# Antibody variants against methylated-DNA--[protein]-cysteine S-methyltransferase

The target is methylated-DNA--[protein]-cysteine S-methyltransferase.

Target sequence: MEQEQYNSVTTRICKVVALIPTGYVASYGQVADLAGLPGRARSVSRALNQAPKALNLPWHRVVNSQNKLSFAKYSELYQAQKQLLLAEGVCFKGLTIAAEHRWQPPLSTLLQLEF

Starting Fv, with the heavy chain (HC) and light chain (LC) each numbered sequentially: VH: QVQLVQSGAEVKKPGASVKVSCKASGYTPPVYFIHWVRQAPGQGLEWMGYIIFNSGDTKYAQNFQDRVTMTRDTSISTAYMELSRLRSDDTAVYYCARFDLTFNTGYAMQYWGQGTTVTVSS VL: DIVMSQSPSSLSASVGDRVTITCKSSQSILNSEIGNNGLAWYQQKPGKSPKLLIYWASNRESGVPDRFSGSGSGTDFTLTISSLQPEDFATYYCQQNYDKPTFGQGTKLEIK

Computed backbone of the complex, before any changes:
Amino acid sequence: MEQEQYNSVTTRICKVVALIPTGYVASYGQVADLAGLPGRARSVSRALNQAPKALNLPWHRVVNSQNKLSFAKYSELYQAQKQLLLAEGVCFKGLTIAAEHRWQPPLSTLLQLEF
Amino acid sequence: QVQLVQSGAEVKKPGASVKVSCKASGYTPPVYFIHWVRQAPGQGLEWMGYIIFNSGDTKYAQNFQDRVTMTRDTSISTAYMELSRLRSDDTAVYYCARFDLTFNTGYAMQYWGQGTTVTVSS
Amino acid sequence: DIVMSQSPSSLSASVGDRVTITCKSSQSILNSEIGNNGLAWYQQKPGKSPKLLIYWASNRESGVPDRFSGSGSGTDFTLTISSLQPEDFATYYCQQNYDKPTFGQGTKLEIK
Repeated sequence: MEQEQYNSVTTRICKVVALIPTGYVASYGQVADLAGLPGRARSVSRALNQAPKALNLPWHRVVNSQNKLSFAKYSELYQAQKQLLLAEGVCFKGLTIAAEHRWQPPLSTLLQLEF
Repeated sequence: QVQLVQSGAEVKKPGASVKVSCKASGYTPPVYFIHWVRQAPGQGLEWMGYIIFNSGDTKYAQNFQDRVTMTRDTSISTAYMELSRLRSDDTAVYYCARFDLTFNTGYAMQYWGQGTTVTVSS
Repeated sequence: DIVMSQSPSSLSASVGDRVTITCKSSQSILNSEIGNNGLAWYQQKPGKSPKLLIYWASNRESGVPDRFSGSGSGTDFTLTISSLQPEDFATYYCQQNYDKPTFGQGTKLEIK
């Protein structure tokens, strides 16, 4: 029961994250909402940490609700996420990702997320 | 599968410089860090800094800022740490370690080189 | 820089004992936005490179026996070895990666 519930939650979150296109970002809250888990943004970080490495999920495209990276500036994770986003053409205005990079999934994508 | 192989032991006099190499083999993610960590005899681990291998960007620990230079050669998958103006208290084993960023947050230094002994004596 | 303080600096124990090592950070290393602690535990045997045991305070690295467990949040963290084996006599380090990495001073675990 509990393992099936965790697998279902993790699987849904991983599916949403995998659909974020190159050069775009989504917030933890947005990913949770799209996974059918409104108000459960912290479930996203847990799922990303528990997901198999072989999935190679674009975790770097998940940001906070202010369009900022969630790590301390000199941490490895902050710098790595920034480098991956810069390589995809994502623009930063100071510490904030430019609004045009916010993912707005089309209807066809939303229909793939039957939860 | 991922291996970090470091250059051999060095004996140096005070005031000299040492340059230690760290060659990576195996899987190479899009972005990875090479950290340098040293350990004086009978002492704990001391972080010296990192280099982001693909960009060459570096961050150094404050107490090494004026003496350490970290570089890399992408064509041979090798990182370098150079420590100048050596003192006897720089005698230590110098490790390289790799932090992979293909996935997962909160990772630590998962892969370590075998260590390079640097002895500084007159 | 974030200072990591380990306790005790050394201890003696017998095979089969339960051992607890603590680590305190000079500031919180809990990322409150994502709910994770940036803390790792390493094991190092004499003459060998460190080996990762635990990341994110409580996650065991692949191949690490389940007798090793990590716990804690914020500033106070614990590594527990539930039943010591002969191969567990080593020095243990905590390390934060919440910001620029820093290590605790180490805890030497010796055979009694």

All structures and binding effects described here are computed, and none is measured in the laboratory.

## 1. HC Phe99Ser

HC Phe99Ser is flagged as probably binding far more loosely than the parent sequence, the best design so far. In CDR-H3, the original ring rests against Glu76 and Leu77 on a target helix. The mutant cannot be placed reliably on the target, which suggests that the loop, as it stands, depends on this packing.

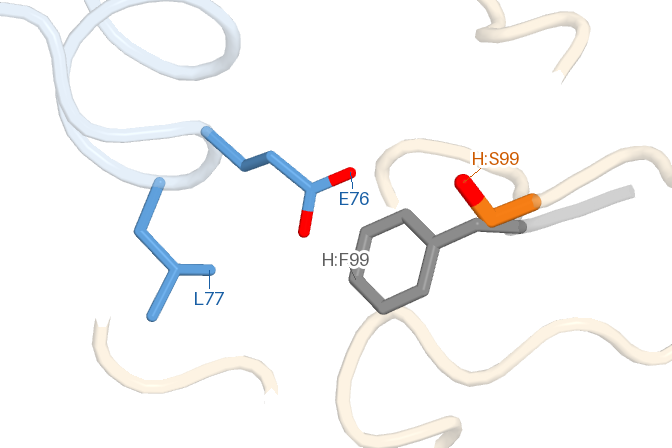
HC Phe99Ser beside target Glu76 and Leu77, with the old side chain in gray, the new one in orange and target residues in blue. In every panel, a dashed line is a polar contact in that particular model; some don't hold up in repeat predictions, and the text doesn't count them.

## 2. LC Glu33Tyr, Trp56Gln and Lys100Leu

Swap in LC Glu33Tyr, Trp56Gln and Lys100Leu, and predicted binding ends up much like that of the parent sequence, which is retained. LC Tyr33 trades hydrogen bonds to target Asn64 and Ser70 for packing against them and Tyr28. LC Gln56 only grazes target Asn49, where tryptophan packs, while LC Leu100 keeps the contact with target Tyr74. The backbone hydrogen bond from HC Leu101 to target Trp59 also disappears. Gains and losses may cancel.

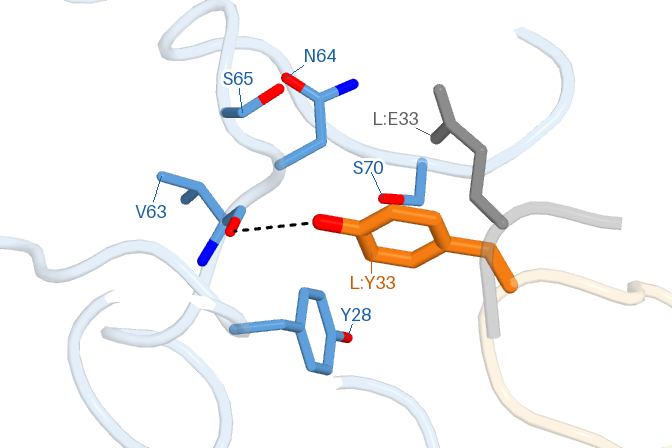
LC Glu33Tyr among target residues including Tyr28, Asn64 and Ser70.

## 3. HC Phe99Ala

Set against the parent sequence, the HC Phe99Ala mutant is predicted to bind far more weakly. A methyl group replaces the ring lying on target Glu76 and Leu77, and no dependable complex emerges. Since alanine fares like serine, lost bulk is a likelier cause than added polarity in this background.

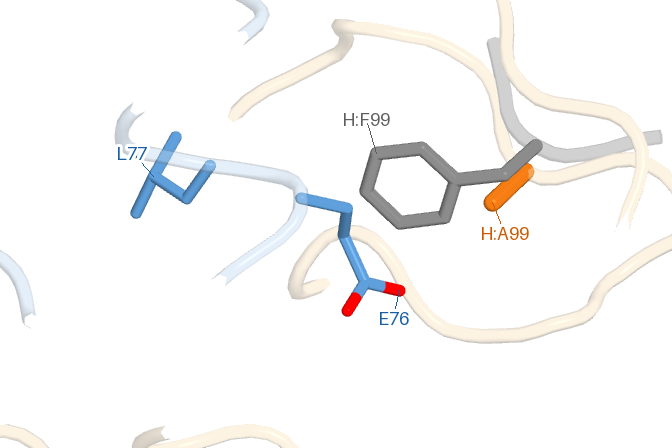
HC Phe99Ala next to target Glu76 and Leu77.

## 4. HC Phe33Ile with LC Asn36Gly and Tyr98Gly

If HC Phe33Ile is tested with LC Asn36Gly and Tyr98Gly, the mutant should come out far behind the parent sequence. HC Phe33 covers target Glu76, Gln79 and Ala80, whereas LC Asn36 only brushes target Ser45, and LC Tyr98 target Ala72 and Ser75. The mutant's binding geometry is uncertain. Losing the HC ring is a plausible cause, but the glycines could also loosen their loops.

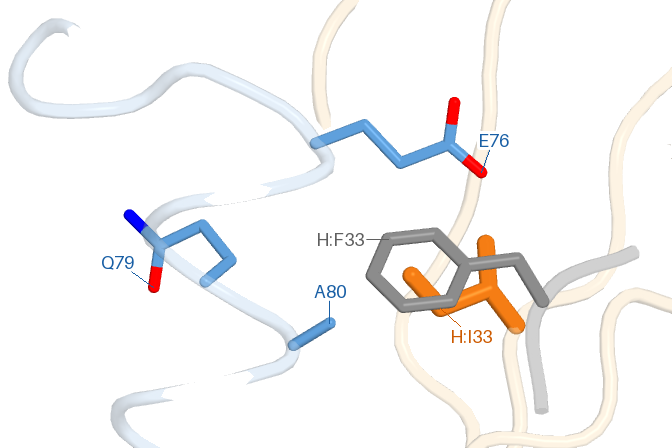
HC Phe33Ile facing target Glu76, Gln79 and Ala80.

## 5. HC Asp57Leu and Phe99Val with LC Tyr98His

For the mutant combining HC Asp57Leu and Phe99Val with LC Tyr98His, we expect far weaker binding than the parent sequence's. Leucine cannot reproduce the hydrogen bond from HC Asp57 to target Gln83, and valine removes the ring at HC 99, while LC Tyr98 has little contact to lose. No reliable arrangement is found. The result resembles the earlier HC Phe99 swaps, although no single change is isolated.

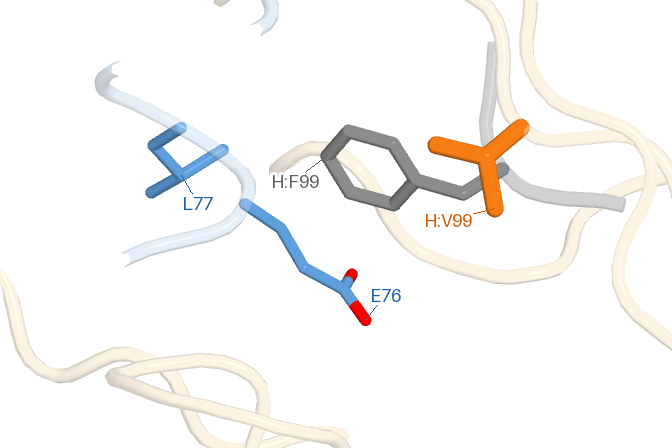
HC Phe99Val alongside target Glu76 and Leu77.

## 6. LC Tyr98Phe

LC Tyr98Phe is probably indistinguishable from the parent sequence and is not kept. Either ring only skims target Ala72 and Ser75, so the hydroxyl appears dispensable. Elsewhere, LC Glu33 gains packing on target Ser70 and LC Trp56 on target Leu77, while HC Leu101 loses its hydrogen bond to target Trp59.

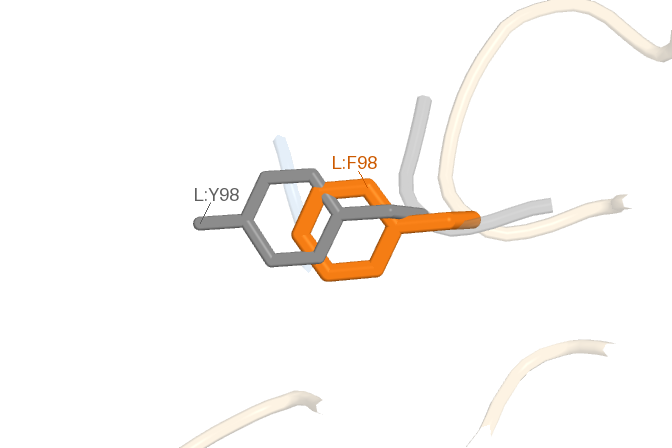
LC Tyr98Phe, with no target residue near enough to draw.

## 7. LC Gly35Asn

Swap in LC Gly35Asn and the antibody becomes a weaker binder in the prediction. The glycine makes marginal contact with target Arg42, and the mutant has no trustworthy placement. Contacts do not explain the loss, though CDR-L1 may need glycine's small size or backbone freedom.

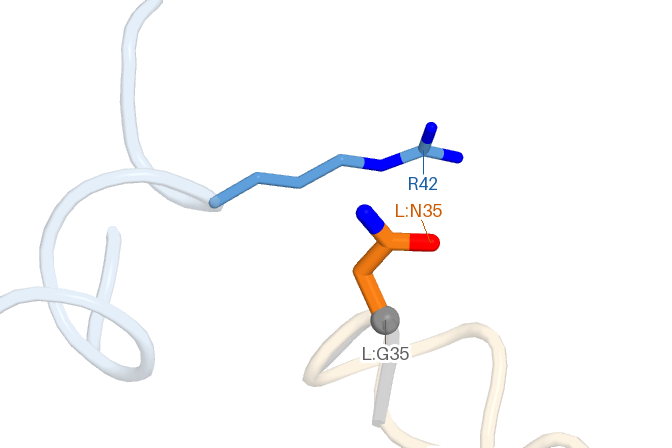
LC Gly35Asn near target Arg42.

## 8. LC Asp99Ser

Compared with the parent sequence, the LC Asp99Ser mutant is computed to bind more weakly. The CDR-L3 aspartate lies against Ala72 in a target loop. Serine is shorter and uncharged, and either difference could matter, since the mutant complex is too uncertain to interpret.

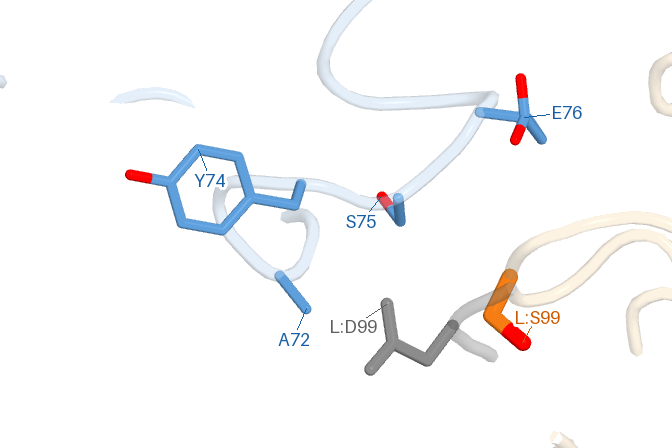
LC Asp99Ser with target Ala72, Tyr74, Ser75 and Glu76.

## 9. HC Phe103Val

If tested, HC Phe103Val should come out about level with the parent sequence, which stays unchanged. Phenylalanine reaches target Leu48 and Trp59, and valine only Trp59. HC Leu101 exchanges its hydrogen bond to that tryptophan for packing, and LC Glu33 settles against target Ser70. A smaller hydrophobic side chain seems sufficient here.

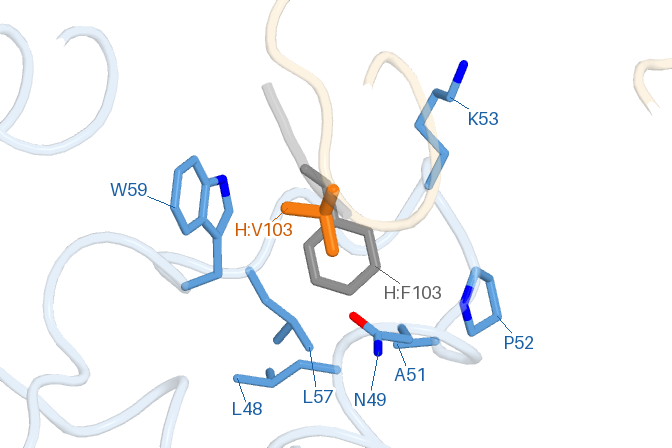
HC Phe103Val amid target residues including Leu48, Asn49, Lys53 and Trp59.

## 10. LC Asn31Gly

For LC Asn31Gly, we expect binding to be weaker than the parent sequence's. The asparagine forms a hydrogen bond to the backbone of target Ser70. Glycine yields no well-defined complex, perhaps because it removes this anchor and makes CDR-L1 more flexible.

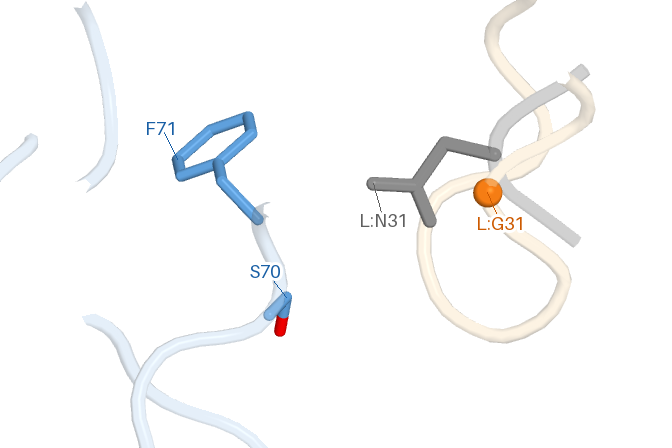
LC Asn31Gly beside target Ser70 and Phe71.

## 11. HC Tyr50Phe

HC Tyr50Phe is flagged as probably looser than the parent sequence. In CDR-H2, the tyrosine hydrogen-bonds to the backbone of target Tyr74. The mutant's contacts cannot be assigned reliably, but phenylalanine lacks only the hydroxyl, which points to that bond as the loss.

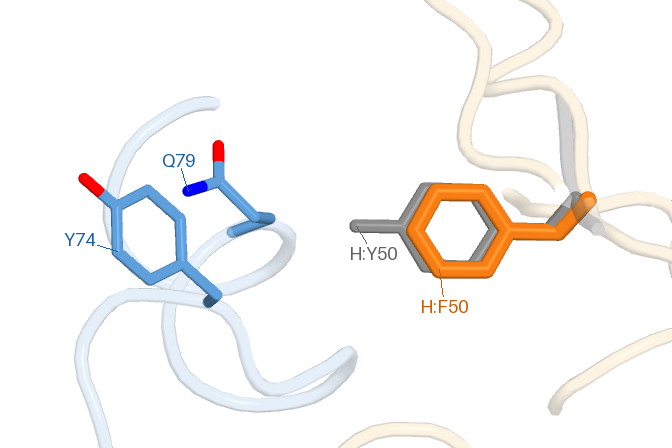
HC Tyr50Phe near target Tyr74 and Gln79.

## 12. HC Leu101Pro

Swap in HC Leu101Pro and the antibody ends up a far stronger predicted binder, becoming the new parent sequence. Proline preserves the backbone hydrogen bond to target Trp59 and the packing on Ala80, and also reaches Leu84.

The surrounding contacts shift as well. HC Phe103, Asn104 and Tyr107 gain packing on target Lys53, Trp59 and Glu76, respectively. HC His35 and Phe99 stop packing on target Glu76, and HC Phe103 leaves target Leu48. Because proline restricts backbone rotation, it may hold CDR-H3 in a shape that suits this helical surface.

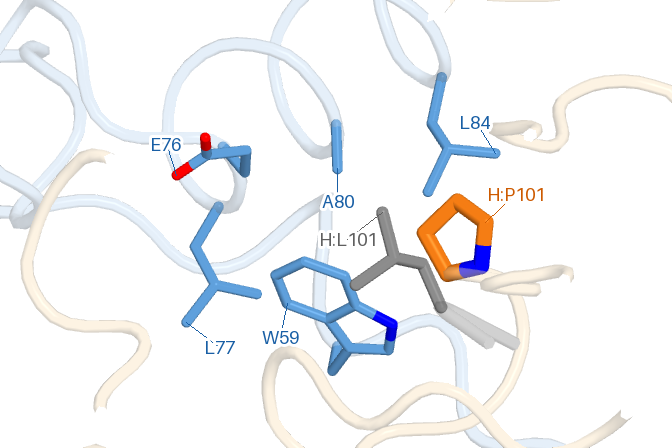
HC Leu101Pro with target Trp59, Glu76, Leu77, Ala80 and Leu84.

## 13. HC Tyr107Ala with LC Glu33Asp and Asn36Met

Against the parent sequence, the mutant bearing HC Tyr107Ala with LC Glu33Asp and Asn36Met is predicted to bind more tightly, and all three swaps are carried forward. HC Ala107 still meets target Glu76 and Leu77 despite its size. LC Asp33 gives up a hydrogen bond to target Asn64 and only grazes Ser70, while LC Met36 replaces a hydrogen bond to target Asn49 with packing.

HC His35 also gains a hydrogen bond to target Glu76, and HC Phe99 regains packing on target Glu76 and Leu77. Removing the tyrosine may let this helix sit more snugly, but no swap can be credited alone.

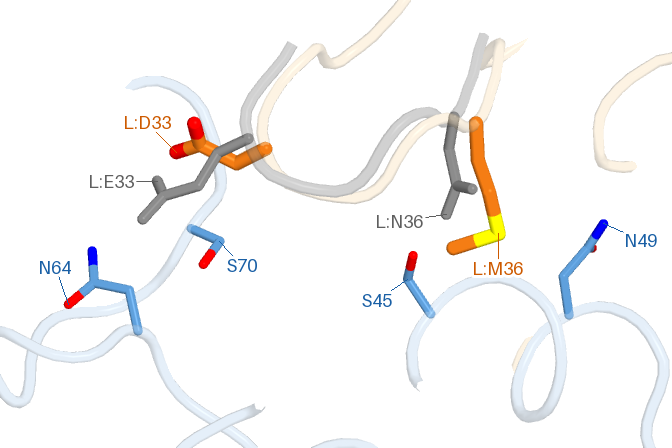
LC Glu33Asp and Asn36Met with target Ser45, Asn49, Asn64 and Ser70.

## 14. LC Lys100Leu

On testing, LC Lys100Leu should come out roughly level with the parent sequence, so lysine stays. Neither side chain holds a consistent target contact in this comparison, which may explain the tolerance. HC Phe99 loses its packing on target Leu77 without evident cost.

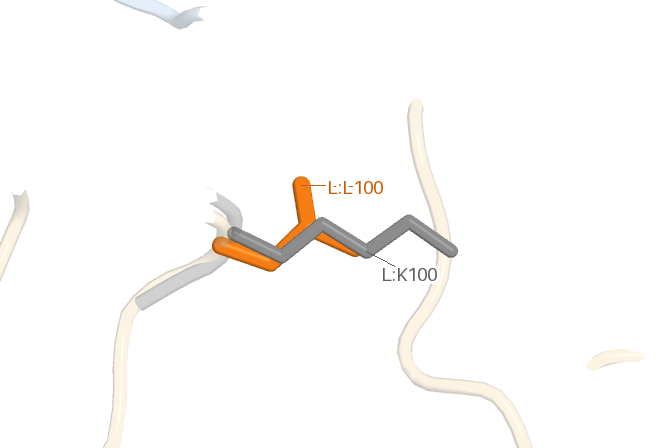
LC Lys100Leu, with no target residue within drawing distance.

## 15. LC Ser32Asp, Ile34Val and Met36Leu

For LC Ser32Asp, Ile34Val and Met36Leu together, we expect binding on par with the parent sequence's, and the swaps are not adopted. LC Asp32 makes a backbone hydrogen bond to target Arg42, which serine only brushes here. LC Val34 loses packing on target Ser45 but keeps its backbone bond to it, along with contacts to target Tyr28 and Phe71. LC Leu36 rests on target Asn49 as methionine does.

LC Asn31 and Trp56 gain contact with target Phe71, while HC Phe99 leaves target Leu77. These small shifts appear to balance.

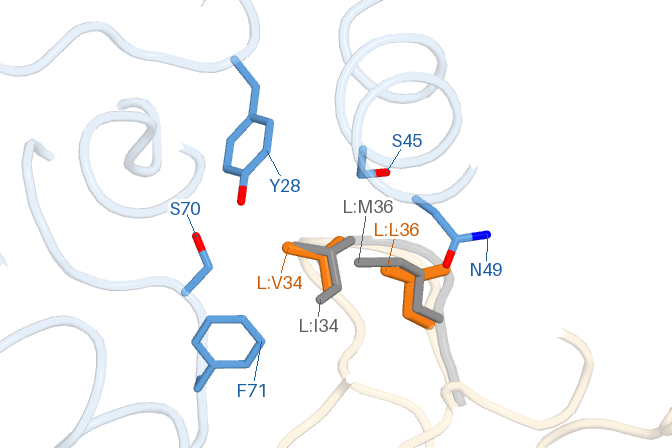
LC Ile34Val and Met36Leu with target Tyr28, Ser45, Asn49, Ser70 and Phe71.

## 16. HC Phe99Ser

HC Phe99Ser is flagged as probably tighter than the parent sequence, which it replaces. The ring packs against target Glu76, Leu77 and Ala80, whereas serine scarcely reaches Glu76. HC Val31, Pro101 and Phe103 gain packing on target Ala80, Glu76 and Phe71, respectively, while HC Val31, Phe33 and Tyr50 lose it on target Gln83, Ala80 and Glu76.

The same swap is strongly disfavored in mutant 1, so its effect depends on the intervening changes. One interpretation is that HC Pro101 and Ala107 now support the fit against the helix, making the ring unnecessary bulk, though the LC swaps could also contribute.

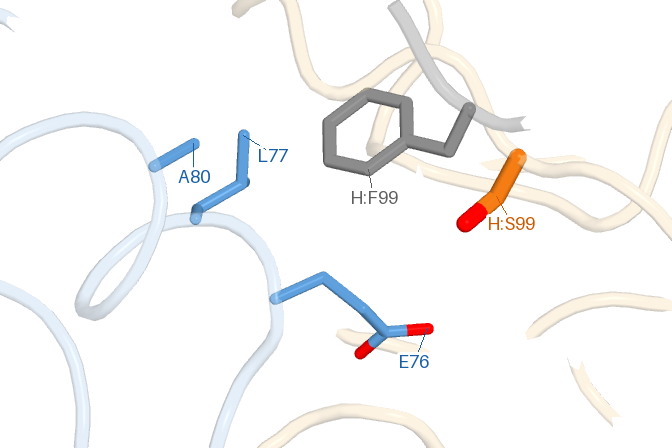
HC Phe99Ser facing target Glu76, Leu77 and Ala80.

## 17. HC Asp57Gly with LC Ser32Phe and Asp33Met

Swap in HC Asp57Gly with LC Ser32Phe and Asp33Met, and the antibody is modelled as a weaker binder than the parent sequence. HC Gly57 loses the hydrogen bond to target Gln83. LC Asp33, which in this parent bonds to target Asn64 and Ser70, gives way to a methionine that only packs on Asn64. LC Phe32 preserves the backbone bond to target Arg42, and HC Thr102 gains contact with target Trp59. The lost polar contacts are a likely cause, although their contributions cannot be separated.

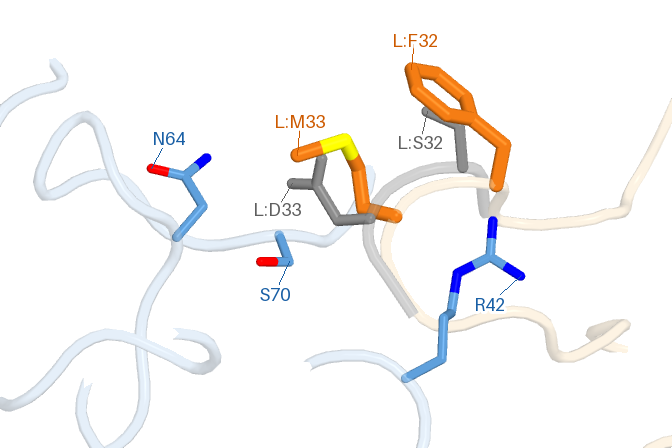
LC Asp33Met and Ser32Phe with target Arg42, Asn64 and Ser70.

## What the predictions favor

The best design is mutant 16, which carries HC Phe99Ser, Leu101Pro and Tyr107Ala with LC Glu33Asp and Asn36Met. Its interface is modelled with confidence, and it is predicted to bind far better than the starting Fv.

Final sequence: VH: QVQLVQSGAEVKKPGASVKVSCKASGYTPPVYFIHWVRQAPGQGLEWMGYIIFNSGDTKYAQNFQDRVTMTRDTSISTAYMELSRLRSDDTAVYYCARSDPTFNTGAAMQYWGQGTTVTVSS VL: DIVMSQSPSSLSASVGDRVTITCKSSQSILNSDIGMNGLAWYQQKPGKSPKLLIYWASNRESGVPDRFSGSGSGTDFTLTISSLQPEDFATYYCQQNYDKPTFGQGTKLEIK

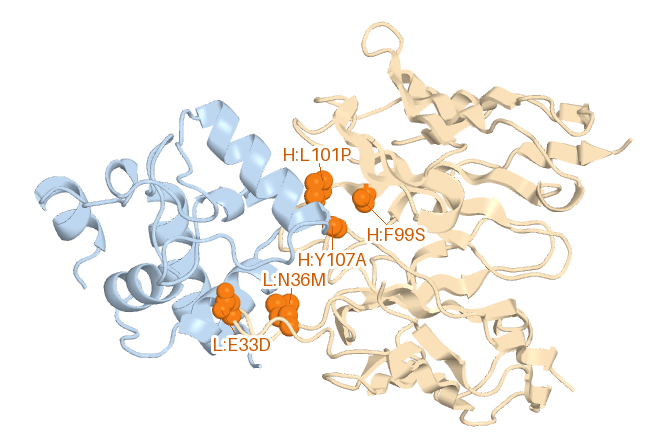
The final complex, with the target in pale blue, the binder in pale orange and side chains that differ from the start as orange spheres.

Along the target helix from Glu76 to Leu84, the predictions favor close nonpolar packing from HC Val31, Phe33, Ala107 and especially Pro101, the only single swap with a large gain. HC 99 prefers phenylalanine in the starting background and serine once the other retained swaps are present. Polar partners complete this patch, with HC His35 bonding to target Glu76, and HC Asn54, Ser55 and Asp57 to target Gln83.

At the neighboring target loop, they favor side chains that hydrogen-bond to backbone: HC Tyr50 and LC Asp99 at target Tyr74, and LC Asn31 at target Ser70. An acidic LC 33 suits target Asn64 and Ser70, though tyrosine is tolerated in combination. Hydrophobic residues of varying size serve at HC 103, against target Trp59, and at LC 34 and 36, against target Phe71 and Asn49.

The predictions argue against removing the polar anchors, replacing LC Gly35 with asparagine, or shrinking HC Phe99 in an otherwise unchanged antibody.